Antibody mutations against a PepSY domain protein

The target is a PepSY domain-containing protein from a Gammaproteobacteria bacterium.

Target sequence: MDNSEAIEILSEELDKYRGKAYSELKTLATGQPIGKEVRTYNDADYNVEVVVDWVDQPDGNIKVLAFIEDGEMRSFFPLSKQFIKTPEDTFLED

Starting antibody Fv, with each chain numbered sequentially: VH: QVQLVQSGAEVKKPGASVKVSCKASGYSIRLFFMHWVRQAPGQGLEWMGEIFDLRDYINYNEKFKSRVTMTRDTSTSTVYMELSSLRSEDTAVYYCARQWDSSRIDLWGQGTTVTVSS VL: DIQMTQSPSSLSASVGDRVTITCRASQGIDDFLAWYQQKPGKAPKLLIYSASTLRTGVPSRFSGSGSGTDFTFTISSLQPEDIATYYCQQLESSPFTFGQGTKLEIK

Computed backbone of the complex, before any changes:
Amino acid sequence: MDNSEAIEILSEELDKYRGKAYSELKTLATGQPIGKEVRTYNDADYNVEVVVDWVDQPDGNIKVLAFIEDGEMRSFFPLSKQFIKTPEDTFLED
Amino acid sequence: QVQLVQSGAEVKKPGASVKVSCKASGYSIRLFFMHWVRQAPGQGLEWMGEIFDLRDYINYNEKFKSRVTMTRDTSTSTVYMELSSLRSEDTAVYYCARQWDSSRIDLWGQGTTVTVSS
Amino acid sequence: DIQMTQSPSSLSASVGDRVTITCRASQGIDDFLAWYQQKPGKAPKLLIYSASTLRTGVPSRFSGSGSGTDFTFTISSLQPEDIATYYCQQLESSPFTFGQGTKLEIK
Repeated sequence: MDNSEAIEILSEELDKYRGKAYSELKTLATGQPIGKEVRTYNDADYNVEVVVDWVDQPDGNIKVLAFIEDGEMRSFFPLSKQFIKTPEDTFLED
Repeated sequence: QVQLVQSGAEVKKPGASVKVSCKASGYSIRLFFMHWVRQAPGQGLEWMGEIFDLRDYINYNEKFKSRVTMTRDTSTSTVYMELSSLRSEDTAVYYCARQWDSSRIDLWGQGTTVTVSS
Repeated sequence: DIQMTQSPSSLSASVGDRVTITCRASQGIDDFLAWYQQKPGKAPKLLIYSASTLRTGVPSRFSGSGSGTDFTFTISSLQPEDIATYYCQQLESSPFTFGQGTKLEIK
């Protein structure tokens, strides 16, 4: 897997969710994976999954987590990116 | 506050088993890889395995695979590591740790001392 | 398994000195490399991830560099509170191995 290409795809996918307000992310906080297949111009085939769920309890912080893999088994640890949004509509950074 | 709190110290005899717990406070383990790492007295850090609740995924270091069992309880936000057929060389501090993303393990429990002596 | 070779295994330095620790991977790990500080009786503490990214709240005297197989951890001006053992860890592929550690003392 080309890690720089995969990170770009993850960032692009997460940007769609970063643009959503907390109230909208709250409606998406089901914990169920949302999957899509991404094919690049290099004929690379990636699977992307996004999960939106509560960090701790409902009505608290929400985590949006994305995974990407190229259909090969990467050492049991797919590349991922995420963000956490607070009820005050701010981003929680480490 | 976000923290990992582990169960207390254990003293065991060779051949016994030990089960260490690691409770996450301030977040749910559902969305995070959780790791187990041990450190024998005066020695370095040794990765034992990882568990990921969301994907029902468990991966053991081959060195421990025949003797280690990792489980979790999502409802209590707790992970467990059980090591069986204990030997004196299993005397160590056992840590749980949270992986934030593919690049970083950012939160560690306080450690659980397991002493195996005859 | 990816072996992580850390050097030196121990070192002594004076307050204000520049301290450098190296870590070499037996195969390429891109930038999936973390540095930890561990004080006696305490859990490891993450200082640097992705080879060079300083964790929020970590003093700017700590830095990391490298990619591929050769990595460097630097303390630009050693402080008394930096007495610890330092570990690298690769996060490229399981088992996620650590270097053997570098024990840092103030002389």

All structures and outcomes here come from computational prediction, and none from experiment.

The first variant is H:S28->Y + H:L31->F (H: and L: mark the heavy and light chains; target residues have no prefix). In CDR-H1, H:S28 hydrogen-bonds to V55, backbone to backbone, while H:L31 lies against D53 and K63. The variant ranks lower. The model cannot place it reliably, so any crowding by the two rings remains a guess.

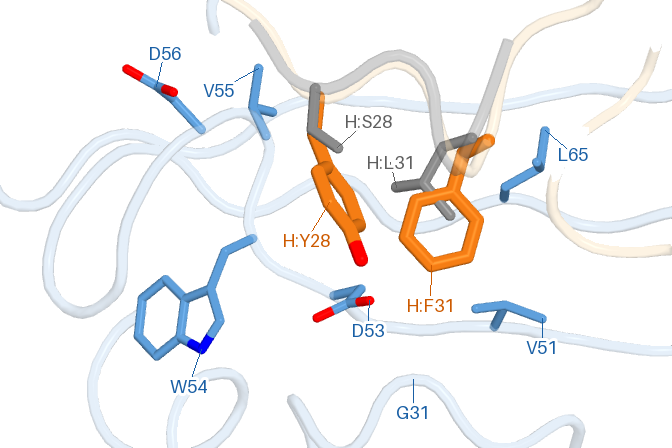
H:S28->Y + H:L31->F overlaid on the parent's pose near D53, V55 and L65, with old side chains gray, new ones orange and target residues blue. In every panel, a dashed line is a polar contact in that particular model; only those that persist from model to model count as bonds in the text.

H:S28->T alters the same V55 contact on its own. It is predicted to be neutral, and the parent sequence stays. Threonine also bonds to the V55 backbone, so either small polar residue seems to serve.

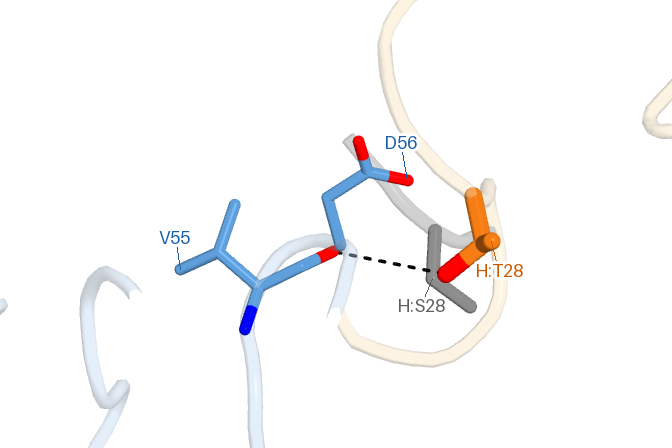
H:S28->T beside V55 and D56.

Next comes H:F32->Y + H:D101->E. H:F32 rests on K63, and H:D101, in CDR-H3, only grazes S80 and Q82. Computed binding goes up, and this becomes the parent sequence. Tyrosine keeps the K63 contact, while glutamate forms a salt bridge with K81 and a hydrogen bond to the Q82 backbone. Nearby, H:S102 gains backbone bonds with S80. Glutamate's extra reach plausibly helps, although neither mutation is tested alone.

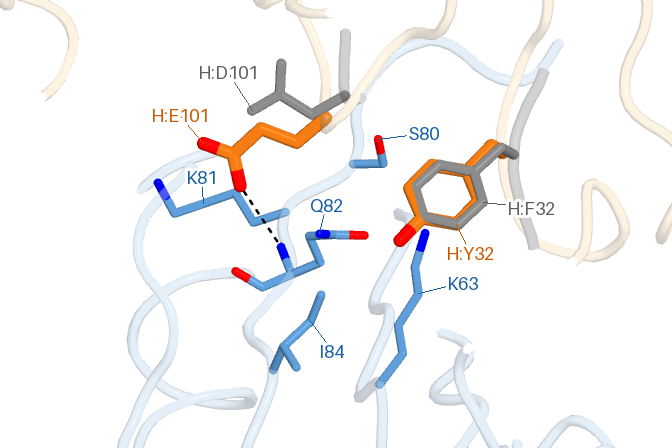
H:F32->Y + H:D101->E with K63, K81 and Q82.

H:S28->F + H:L31->H replaces the serine bonded to V55 and the leucine now touching V51 and K63. This pair ranks worse. Phenylalanine meets D56, and histidine bonds to D53, but H:R30 loses its bond to G31 and L:D30 its bond to N3. The larger residues may shift the antibody out of its earlier fit.

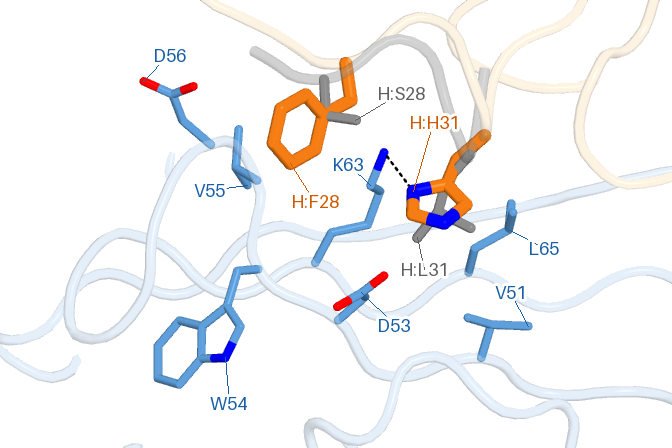
H:S28->F + H:L31->H near D53, D56 and K63.

H:D106->N changes a CDR-H3 aspartate that hardly reaches D94. The mutation is predicted to be beneficial and joins the parent sequence. Asparagine sits against D94 and hydrogen-bonds to it. The likely reason is that an amide of similar size removes the repulsion between two acids and supplies a hydrogen-bond donor.

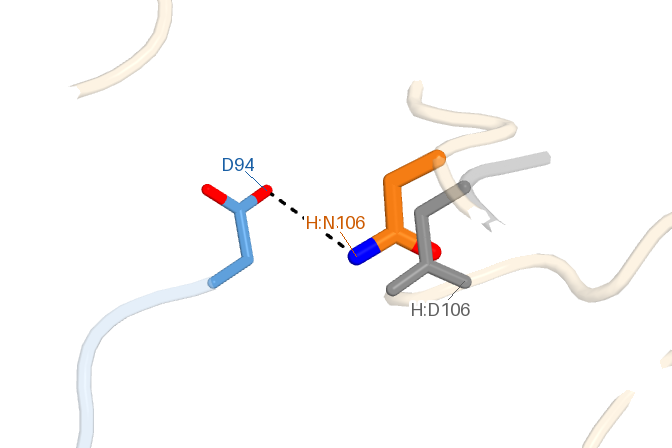
H:D106->N beside D94.

H:S102->P replaces a serine that touches L79 and pairs its backbone with that of S80, on a target strand. Computed binding drops steeply. Proline contacts both residues, but the hydrogen bonds are gone. It has no backbone NH and restricts the loop's shape, which probably prevents pairing with the strand.

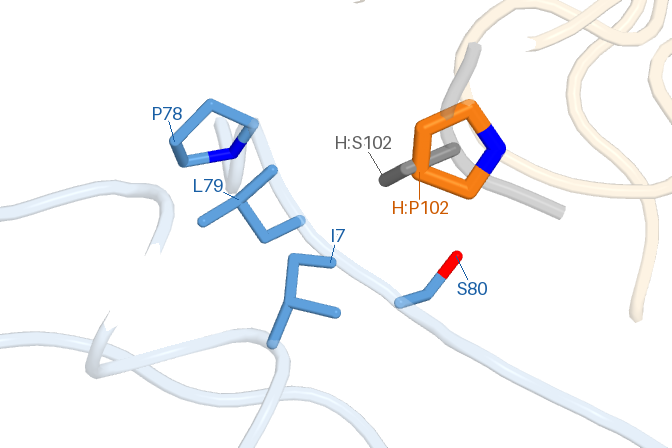
H:S102->P with L79 and S80.

In CDR-L3, L:E92->Y changes a glutamate hydrogen-bonded to N3. The ranking is essentially unchanged, and the mutation is not kept. Tyrosine leans on N3 instead, and H:N106 loses its bond to D94. Packing may make up for the missing polar contacts.

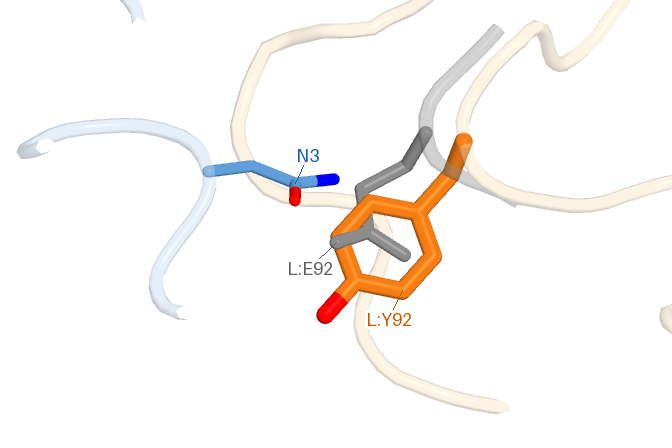
L:E92->Y beside N3.

H:L31->Y + H:E101->K alters the leucine at V51 and K63 together with the glutamate paired with K81. The variant is much less likely to bind, by the model. No trustworthy pose emerges. Lysine could repel K81 and tyrosine could be too bulky, but neither idea can be checked.

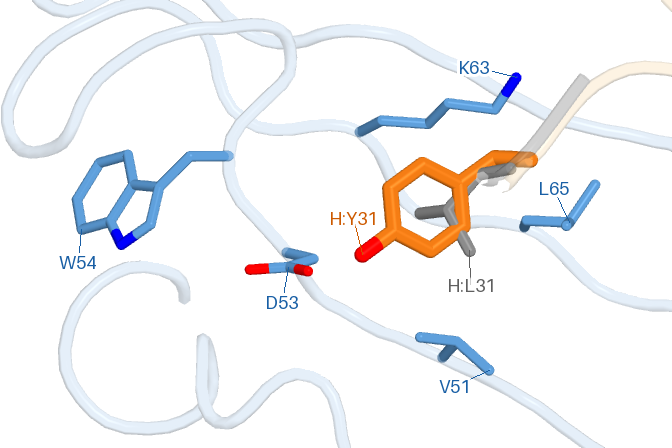
H:L31->Y overlaid on the parent's pose near V51, D53 and K63.

H:W100->F + H:S102->D changes the tryptophan spanning Q82, I84, E93 and D94, and the serine paired with S80. It ranks far lower. The smaller ring no longer reaches E93. Aspartate still hydrogen-bonds to S80, but the backbone pairing disappears, and H:E101 stops packing against K81. A disturbed CDR-H3 fit is a reasonable inference, with either mutation possibly responsible.

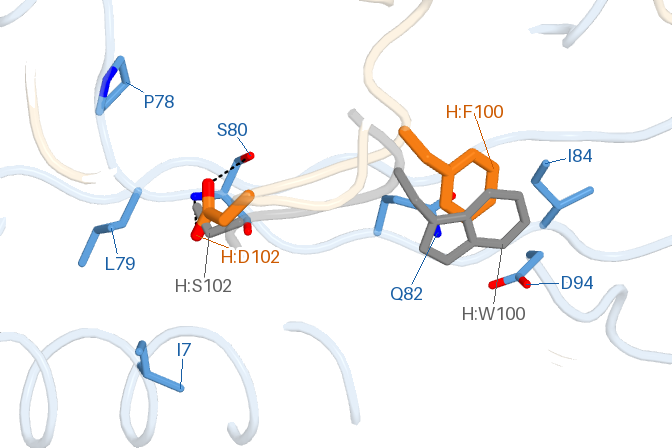
H:W100->F + H:S102->D with L79, S80, Q82 and I84.

In H:L31->V + L:F32->I, the leucine touches V51 and K63, and the CDR-L1 phenylalanine covers N3 and I7 on a target helix. The pair is predicted to be strongly deleterious. Valine stays at K63 and meets D53 but misses V51, while isoleucine misses I7. Each smaller side chain gives up a hydrophobic partner, which may explain the decline.

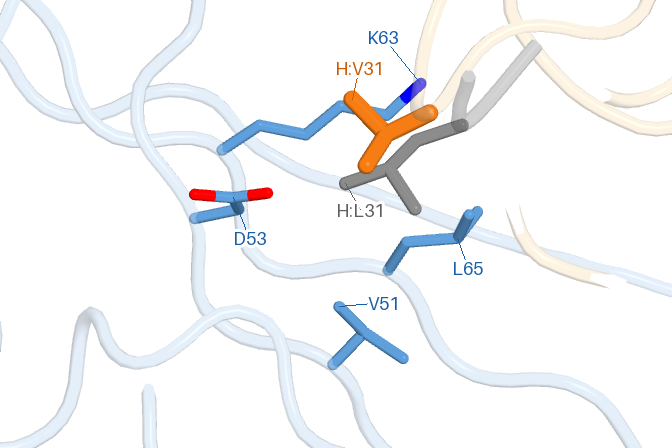
H:L31->V near V51, D53 and K63.

H:Y32->R + H:S102->D replaces the tyrosine lying on K63 and, again, the serine bonded to S80. Computed binding falls sharply. Arginine brings a positive charge close to K63, and CDR-H1 loses its bonds to V55 and G31. Aspartate keeps only the L79 contact. Repulsion and lost strand pairing probably both contribute.

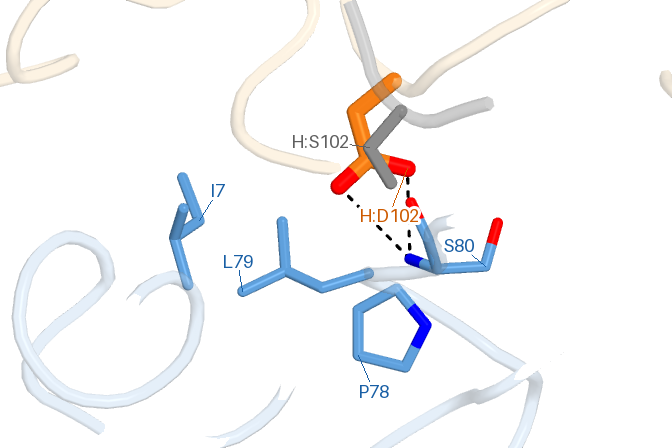
H:S102->D beside L79 and S80.

In CDR-H2, H:F52->L + H:Y57->M changes one ring touching L65 and another touching F76 and P78. The variant ranks about level with the parent sequence, which is retained. Leucine finds F67, and methionine lies on F77 and P78. This hydrophobic patch appears to accept nonaromatic side chains too.

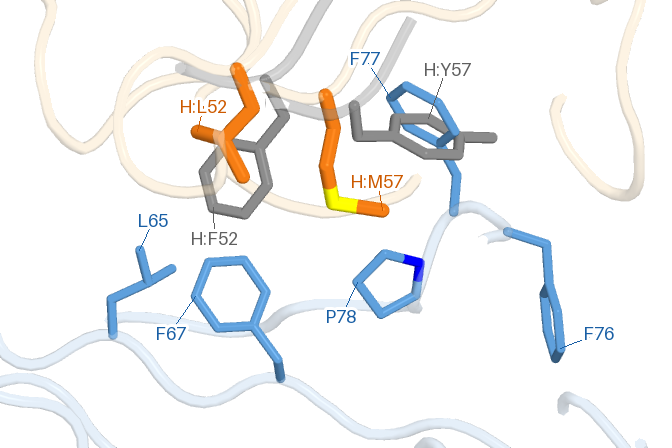
H:F52->L + H:Y57->M with F67, F77 and P78.

H:F52->W + H:Y57->R replaces the same rings at L65, F76 and P78. It ranks higher and becomes the parent sequence. Tryptophan covers F67 and P78, while arginine lies along F77 and forms a salt bridge with E69. H:Y32 also gains contacts with L65 and Q82, although H:L31 leaves K63. A broad ring on the patch and a positive charge at its acidic edge seem to suit this surface, but their separate shares are unknown.

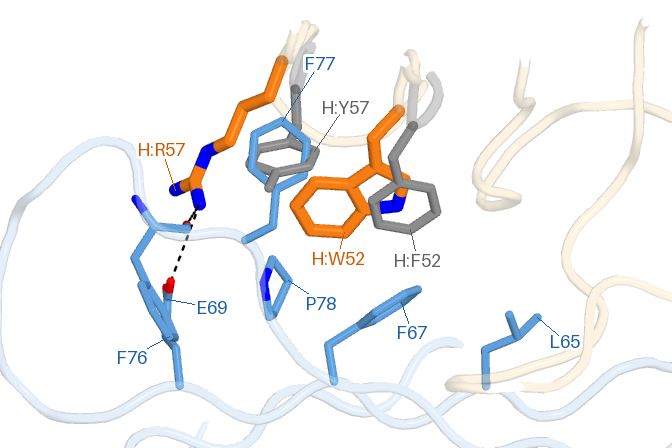
H:F52->W + H:Y57->R with F67, E69, F77 and P78.

H:Y32->R + L:F32->Q changes the tyrosine now contacting K63, L65 and Q82, and the phenylalanine on N3 and I7. The result ranks much worse. Arginine again sits near K63, the bonds to V55 and G31 again vanish, and glutamine scarcely meets N3. Charge repulsion and lost helix packing are both plausible causes.

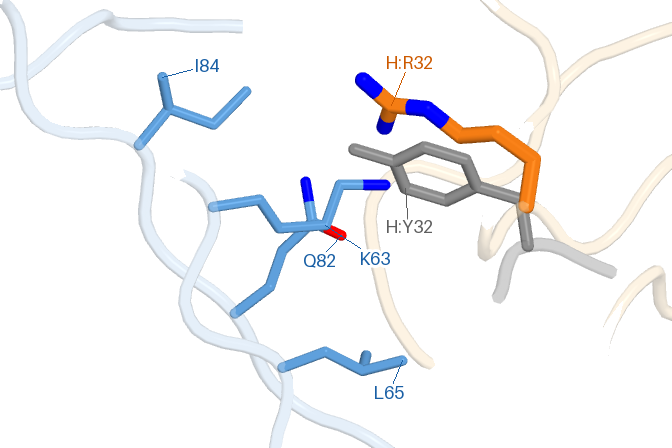
H:Y32->R near K63, L65 and Q82.

In H:Y27->F + H:F33->D, the tyrosine only brushes V55 and D56, whereas the phenylalanine contacts F67, F77 and P78. By the model, this variant is less likely to bind. H:F27 remains peripheral, and H:D33 keeps only F77. Putting a charge into the hydrophobic patch is the likelier cause, though it is not isolated.

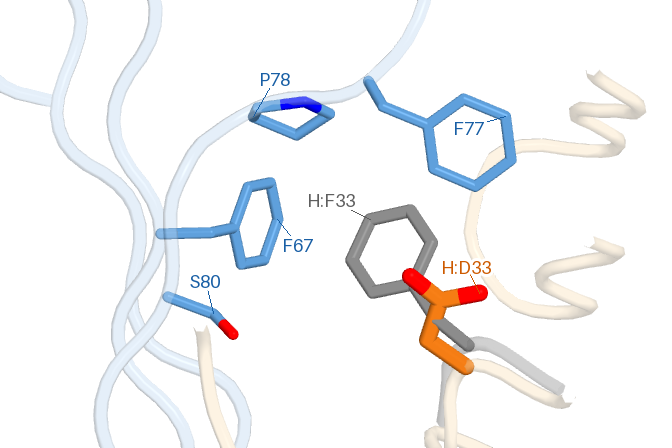
H:F33->D with F67, F77 and P78.

H:N59->Y + H:S102->R replaces an asparagine touching F77 and the serine at L79 and S80. Computed binding goes down a long way. Tyrosine bonds to the F76 backbone and arginine to the F77 backbone, but the bonds to S80 are lost. The new contacts apparently cannot replace that pairing, which every substitution tried at H:S102 disrupts.

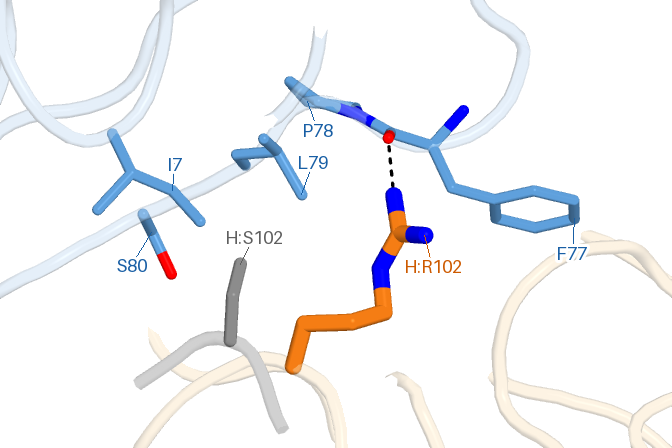
H:S102->R near F77, L79 and S80.

The best design overall carries H:F32->Y + H:F52->W + H:Y57->R + H:D101->E + H:D106->N. It ranks far above the starting antibody, and its interface is predicted with confidence.

Final sequence: VH: QVQLVQSGAEVKKPGASVKVSCKASGYSIRLYFMHWVRQAPGQGLEWMGEIWDLRDRINYNEKFKSRVTMTRDTSTSTVYMELSSLRSEDTAVYYCARQWESSRINLWGQGTTVTVSS VL: DIQMTQSPSSLSASVGDRVTITCRASQGIDDFLAWYQQKPGKAPKLLIYSASTLRTGVPSRFSGSGSGTDFTFTISSLQPEDIATYYCQQLESSPFTFGQGTKLEIK

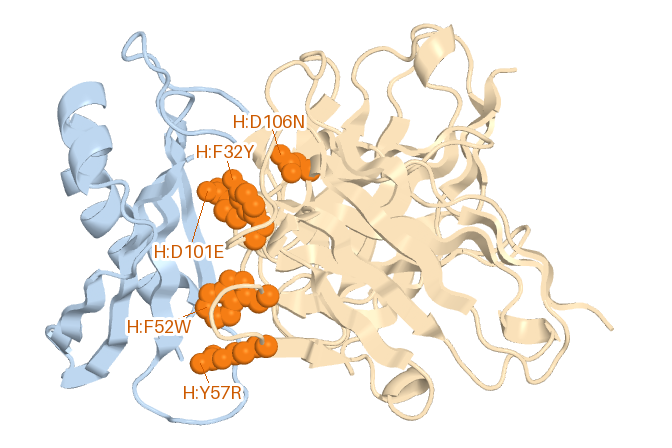
The final complex, with the target pale blue, the antibody pale orange and the side chains that differ from the start as orange spheres.

The predictions favor a CDR-H3 that follows the target strand: serine at H:102 pairing with S80, glutamate at H:101 beside K81, and tryptophan at H:100 across Q82 and I84. They favor hydrophobic cover of F67, F77 and P78 by H:F33 and H:W52, with H:R57 reaching E69 and H:R55 reaching E49. Near D94, neutral H:N106 is preferred to an acid, alongside salt bridges from H:R104 and L:R55.

Elsewhere, the higher-ranking designs keep a small residue at H:28, H:R30 paired with D53, leucine at H:31, and rings at H:32 and L:32, though most of this evidence comes from paired mutations. The model argues against like charges near K63, K81 or D94, an acid in the hydrophobic patch, bulky rings at H:28 and H:31 together, and anything that breaks the backbone pairing with S80.